User: An arginine stands out on this target, just past a run of five threonines and exposed to the binder. What is the target, and what already sits against that arginine?

Model: The target is 50S ribosomal protein L17 from an alphaproteobacterium, part of the large ribosomal subunit. Both the structures and the verdicts on binding discussed here come out of prediction, not measurement.

Target sequence: MKHGLKQRKLNRTSSHRLALLKNLSISLIKHETITTTTEKAKELRPFIEKLVTKAKSDNLSNRKYILSKLFNNKEACQKLFF

Starting antibody, heavy and light variable domains: VH: QVQLVQSGAEVKKPGSSVKVSCKASGGSVSNSIISWVRQAPGQGLEWMGWIFLSFDDINYAQKFQGRVIITADESSNTAYMELNSLKSEDTAVYYCAKTDRITLSIRGKLTPERMDIWGQGTMVTVSS VL: DIVLTQTPLSLPVSLGDQASISCRSSQSLLDDYGDTYLHWYLQKPGQSPKLLIYKVSNRASGVPDRFSGSGSGTDFTLKISRVEAEDLGVYFCSQSFDGSTYTFGAGTKLELK

Numbering runs sequentially along each chain, and H: and L: mark the antibody's residues. The arginine is target R45. In the starting model, H:F55 and H:L104 pack on it, and the backbone of H:G108 hydrogen-bonds to it. Alongside, the CDR-H3 backbone pairs with the target strand: H:D100 with T38, H:I102 with T36, H:L104 with I34, and H:I106 with E32 in the adjoining loop. The starting design is the first incumbent.

User: The first candidate carries the mutation H:G108S in CDR-H3, putting a small hydroxyl side chain where there was none. How does it fare?

Model: It scores level with the incumbent, which stays. The glycine's backbone hydrogen bond to target R45 gives way to a hydrogen bond and packing between the serine and target E49. One polar contact replaces another, which may be why the prediction hardly moves.

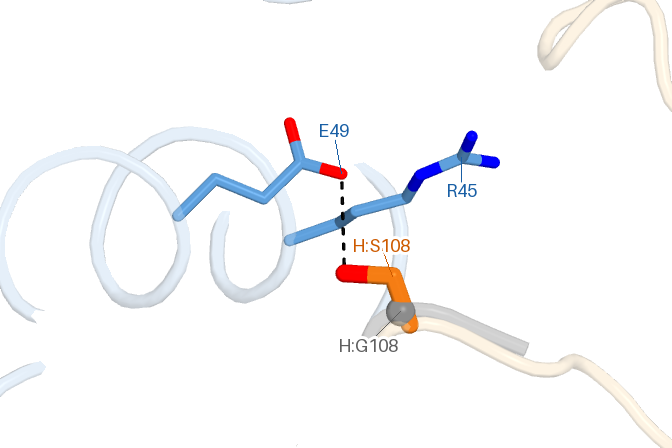
Close-up of H:G108S, with the old side chain gray, the new one orange, and target residues R45 and E49 blue. Here and below, any dashes link polar atoms that lie close in one sampled model; the text goes by what most predictions agree on, which may be fewer bonds.

User: Next is H:L110I, also in CDR-H3, which trades one greasy side chain for another of the same size. What does the calculation say?

Model: The modelled interface improves, and this candidate becomes the incumbent. The contacts don't explain it: the leucine only grazes target R45, and the isoleucine has no lasting contact with the target at all.

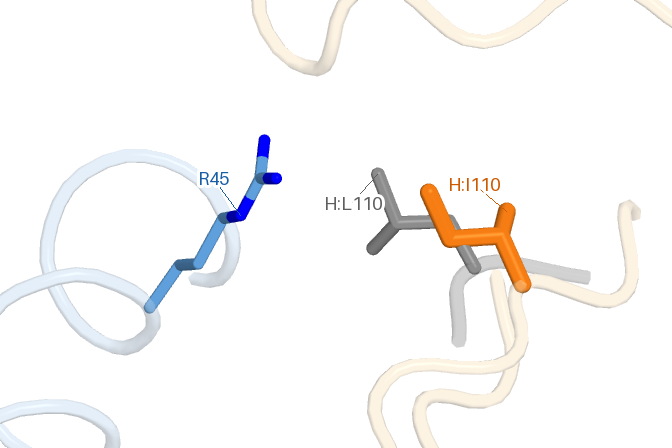
Close-up of H:L110I near target R45.

User: Then H:I106K, toward the far end of the CDR-H3 pairing, replacing a greasy side chain with a long, positively charged one. What is the outcome?

Model: Predicted binding is weaker, so H:I106 stays. The isoleucine packs on target L28, E32, I48 and V52. The lysine gains a salt bridge with E32 and keeps the backbone pairing there, but loses I48 and V52. Probably the new charge pair does not repay the cost of placing a charge beside a greasy patch. H:N31 also stops packing on target K42.

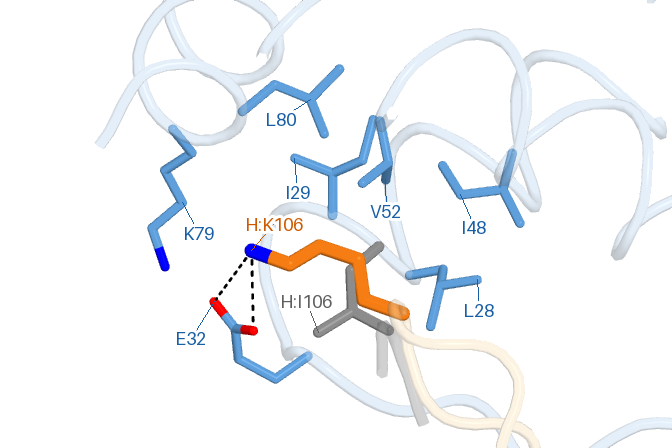
Close-up of H:I106K beside target residues L28, I29, E32, I48, V52, K79 and L80.

User: What about the light chain? This candidate has L:S96N in CDR-L3, a larger polar side chain in place of a small one.

Model: The mutation is predicted to stabilize the complex, and it is carried forward. Yet neither serine nor asparagine holds a steady contact with the target. Elsewhere, L:Y33 now packs on target E32 and T33, while H:N31 loses its hydrogen bond to target K42. Whether the asparagine causes those changes can't be told from the contacts, so the gain is best left unexplained.

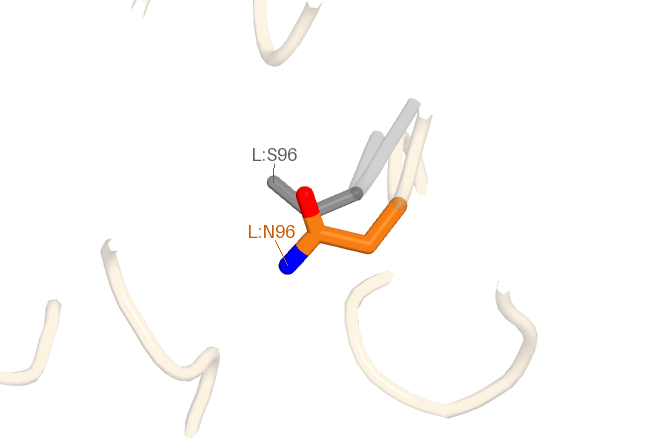
Close-up of L:S96N, with the old binder laid onto the new pose and no target residue near enough to be drawn.

User: Back in CDR-H3, H:R101N swaps a long, charged side chain for a short, neutral one. How does that candidate do?

Model: It scores below the incumbent, and the arginine is kept. H:R101 packs on target T36; the asparagine merely brushes T36, T37 and T38. The shorter side chain probably gives up useful coverage of the strand. New hydrogen bonds appear elsewhere, from H:N31 to target K42, H:E113 to target T35 and L:Y33 to the backbone of target H31, but they don't rescue the prediction. L:Y33 also loses its packing on E32.

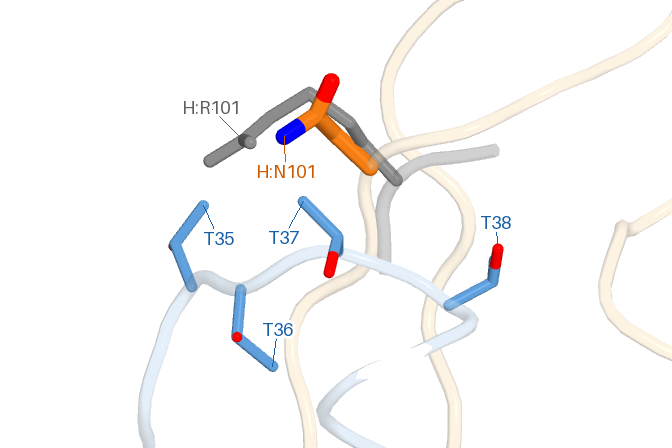
Close-up of H:R101N along target residues T35, T36, T37 and T38.

User: Now CDR-H2, and the side chain that sits on the arginine we began with. The mutation is H:F55L, aromatic to a smaller greasy residue. What happens?

Model: The calculation favors it, and H:L55 joins the incumbent. The phenylalanine packs on target A41, K42 and R45; the leucine keeps K42 and R45 and exchanges A41 for P46. In the same model H:D57 forms a salt bridge with target R45, H:N31 hydrogen-bonds to K42, and H:L104 packs on L28. A smaller side chain may let its neighbors settle better around R45 while still covering it with grease.

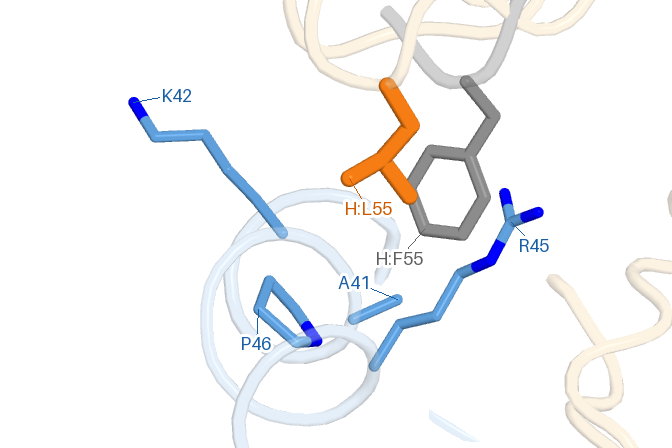
Close-up of H:F55L over target residues A41, K42, R45 and P46.

User: H:I102H comes next, in the middle of the CDR-H3 pairing: a greasy side chain becomes a polar, aromatic one. What is the verdict?

Model: The modelled interface deteriorates, and the isoleucine remains. H:I102 packs on target T36, T38 and A41. The histidine keeps the backbone pairing with T36 and adds a side-chain hydrogen bond to that residue's backbone, but it packs on T35 instead. The whole pose shifts, and H:N31 loses its hydrogen bonds to T38 and K42. A polar ring seems a poor stand-in for compact grease here.

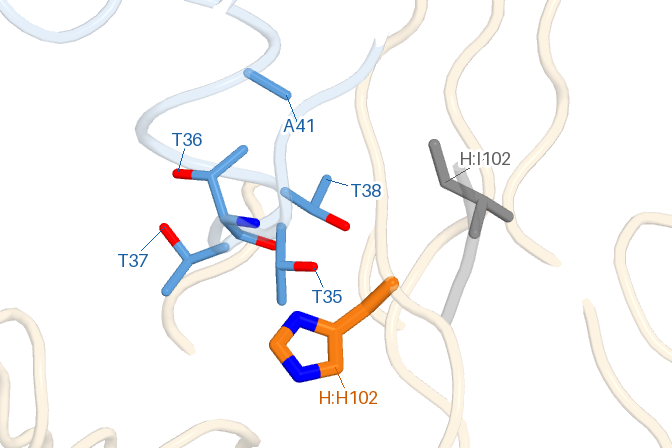
Close-up of H:I102H with target residues T35, T36, T37, T38 and A41.

User: H:E113P lies near the end of CDR-H3 and replaces an acidic side chain with a rigid ring. Where does it land?

Model: Far below the incumbent, which is unchanged. H:E113 has only a glancing contact with target T35, and the proline has no steady one, so direct contact can hardly account for so large a drop. The pose shifts too: H:L55 comes off target P46 and L:Y33 off target T33. Proline restricts the backbone, so it may disturb the loop's shape.

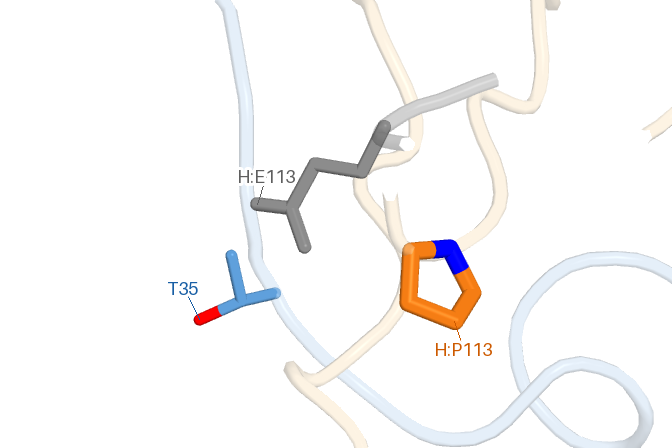
Close-up of H:E113P near target T35.

User: Position 102 again, this time H:I102N, a small polar side chain with no ring. Does it fare differently from histidine?

Model: It is also disfavored by the calculation, and isoleucine stays. The backbone pairing with target T36 survives, but all the side-chain packing on T36, T38 and A41 goes. H:L55 also loses P46, H:T103 loses T33 and L:Y33 loses E32. Pairing through the backbone is evidently not enough; this spot seems to need a greasy side chain as well.

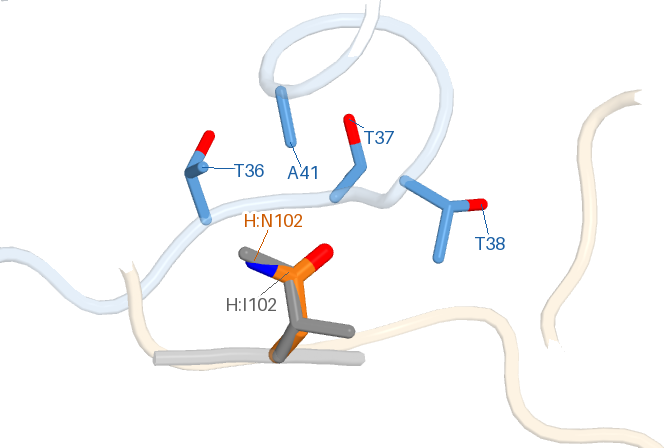
Close-up of H:I102N with target residues T36, T37, T38 and A41.

User: In CDR-H2, H:F52Y adds a hydroxyl to an aromatic ring. What does that do?

Model: Predicted binding is essentially unchanged, so the incumbent keeps its phenylalanine. Both rings pack on target T38, and the tyrosine adds a hydrogen bond to T38's backbone. The extra bond brings no predicted gain, perhaps because it is offset by the cost of burying a polar group.

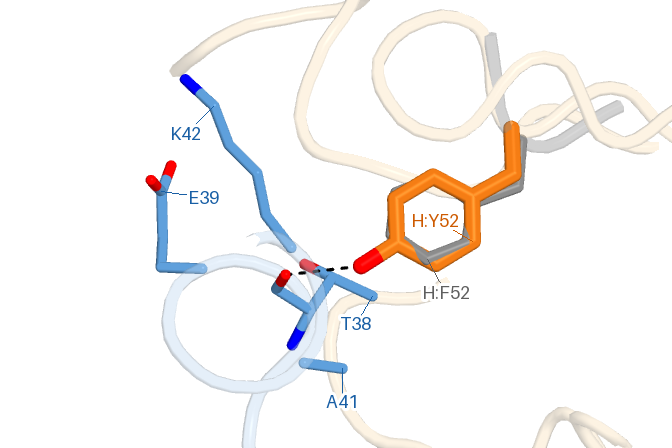
Close-up of H:F52Y beside target residues T38, E39, A41 and K42.

User: And H:I106V, which trims a greasy side chain slightly at a position we have seen before?

Model: It scores on a par with the incumbent, and the isoleucine stays. Valine holds target L28, I29, E32 and I48 along with the backbone pairing to E32, and gives up only V52. H:E113 picks up packing on target T35. Beside the lysine result, this suggests that greasiness matters more here than exact size.

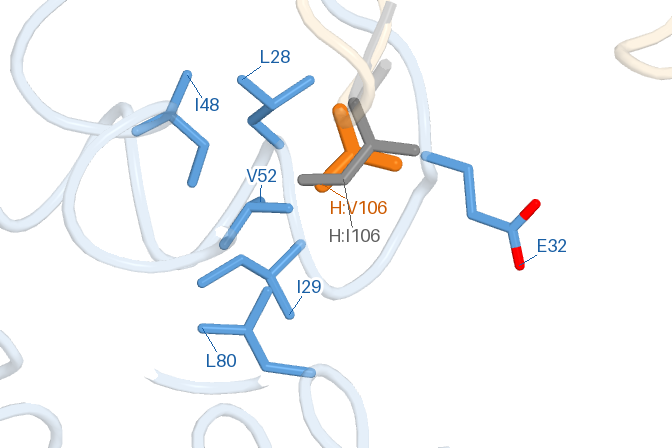
Close-up of H:I106V against target residues L28, I29, E32, I48, V52 and L80.

User: H:F52E returns to the CDR-H2 aromatic and puts a negative charge there. What is the result?

Model: It is predicted to destabilize the complex badly, so phenylalanine stays. The glutamate scarcely touches target T38, where the ring had packed. H:N31 also loses its hydrogen bond to target K42, and H:L55 its packing on P46. A charged, flexible side chain probably can't replace the ring's greasy surface.

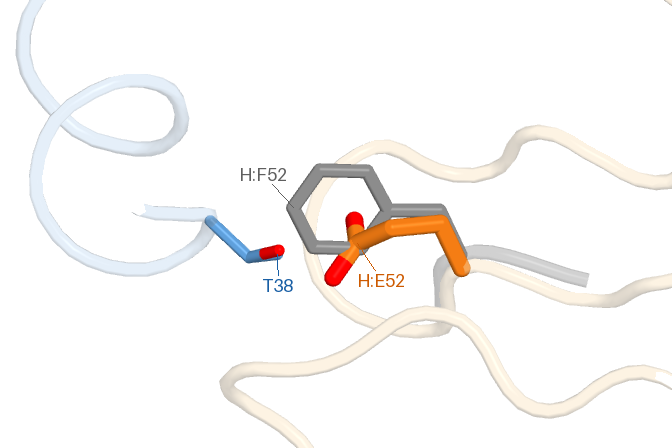
Close-up of H:F52E near target T38.

User: A third change at position 102 is H:I102F, which stays greasy but becomes larger and aromatic. How does it compare?

Model: It scores far below the incumbent, so H:I102 is retained. That is striking, because the phenylalanine keeps the backbone pairing and the packing on target T36, T38 and A41, and even adds T37. The trouble shows nearby: H:L55 shifts onto A41 and loses R45 and P46, while H:N31 loses its hydrogen bond to K42. The ring may simply be too bulky for the space.

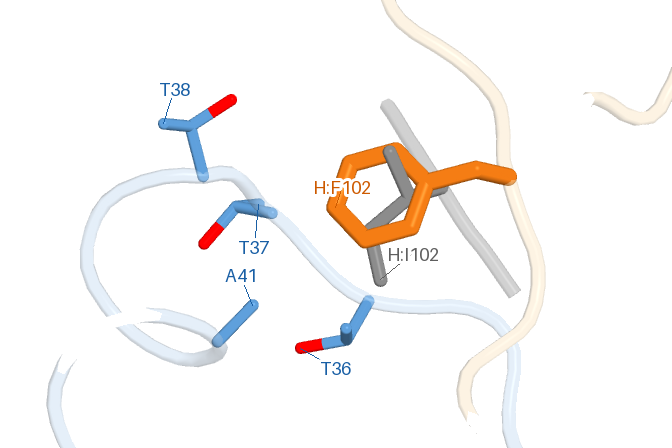
Close-up of H:I102F with target residues T36, T37, T38 and A41.

User: In CDR-H1, H:I33T swaps a greasy side chain for a smaller one with a hydroxyl. What follows?

Model: The modelled interface deteriorates sharply, and isoleucine is kept. Both side chains barely reach target T38, so the direct contact explains little. Around them, H:T103 and L:Y33 come off target T33, and L:Y33 leaves E32 for H31 and S27. Perhaps the isoleucine matters mainly as greasy support for the neighboring loops.

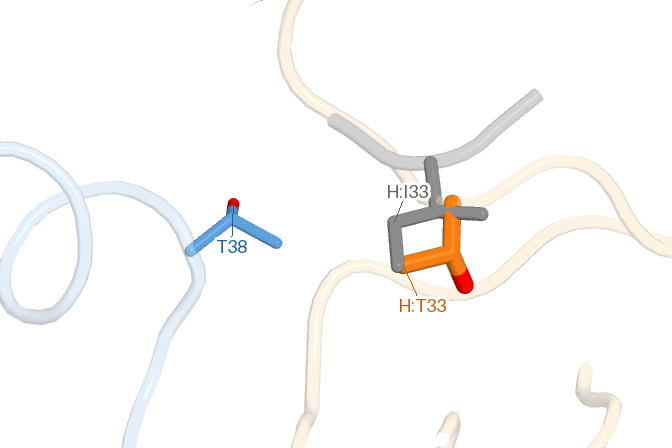
Close-up of H:I33T near target T38.

User: And H:D100T, at the start of the CDR-H3 pairing, which removes a negative charge?

Model: The calculation sees no real difference, and the incumbent stands. The contact with target T38 runs backbone to backbone and is the same with either residue. That likely explains the tolerance.

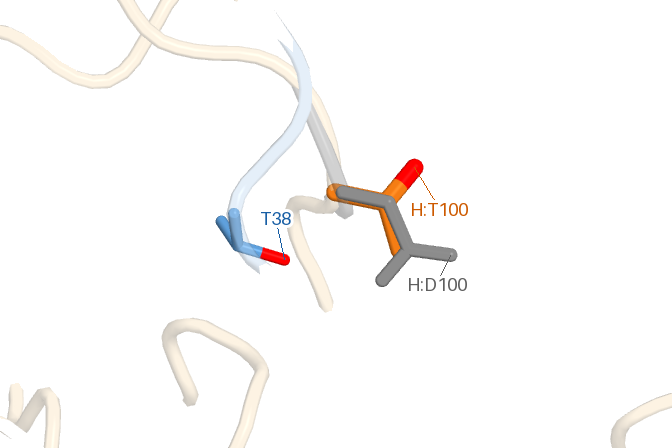
Close-up of H:D100T beside target T38.

User: So which design comes out best overall?

Model: The one carrying H:L110I, L:S96N and H:F55L together. Its predicted binding is far stronger than the starting design's, and its modelled pose is a confident one.

Final antibody, heavy and light variable domains: VH: QVQLVQSGAEVKKPGSSVKVSCKASGGSVSNSIISWVRQAPGQGLEWMGWIFLSLDDINYAQKFQGRVIITADESSNTAYMELNSLKSEDTAVYYCAKTDRITLSIRGKITPERMDIWGQGTMVTVSS VL: DIVLTQTPLSLPVSLGDQASISCRSSQSLLDDYGDTYLHWYLQKPGQSPKLLIYKVSNRASGVPDRFSGSGSGTDFTLKISRVEAEDLGVYFCSQNFDGSTYTFGAGTKLELK

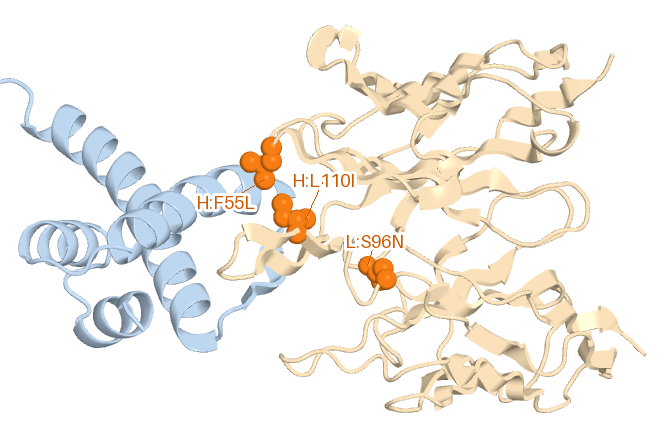
The whole final complex, with the target pale blue, the binder pale orange, and the side chains that differ from the start shown as orange spheres.

User: What, then, does this target want from a binder?

Model: The predictions favor a CDR-H3 whose backbone pairs with the target from E32 to T38, with the right side chains between those hydrogen bonds. At H:102 they favor isoleucine: polar asparagine and histidine do worse, and bulky phenylalanine much worse. At H:106, facing L28, I48 and V52, isoleucine or valine serves, but lysine does not, even with E32 in reach. At H:101, long arginine is favored over asparagine.

In CDR-H2, H:52 wants an aromatic ring against T38, either phenylalanine or tyrosine, and not glutamate. At H:55, leucine is favored over phenylalanine on K42, R45 and P46, and an acid at H:57 can then pair with R45, though no mutation tests that acid directly.

H:100 and H:108 tolerate the changes tried. Proline at H:113 and threonine at H:33 are best avoided, although neither position touches the target much. Isoleucine at H:110 and asparagine at L:96 are favored for reasons the contacts don't reveal, so they are weaker guides for a new design.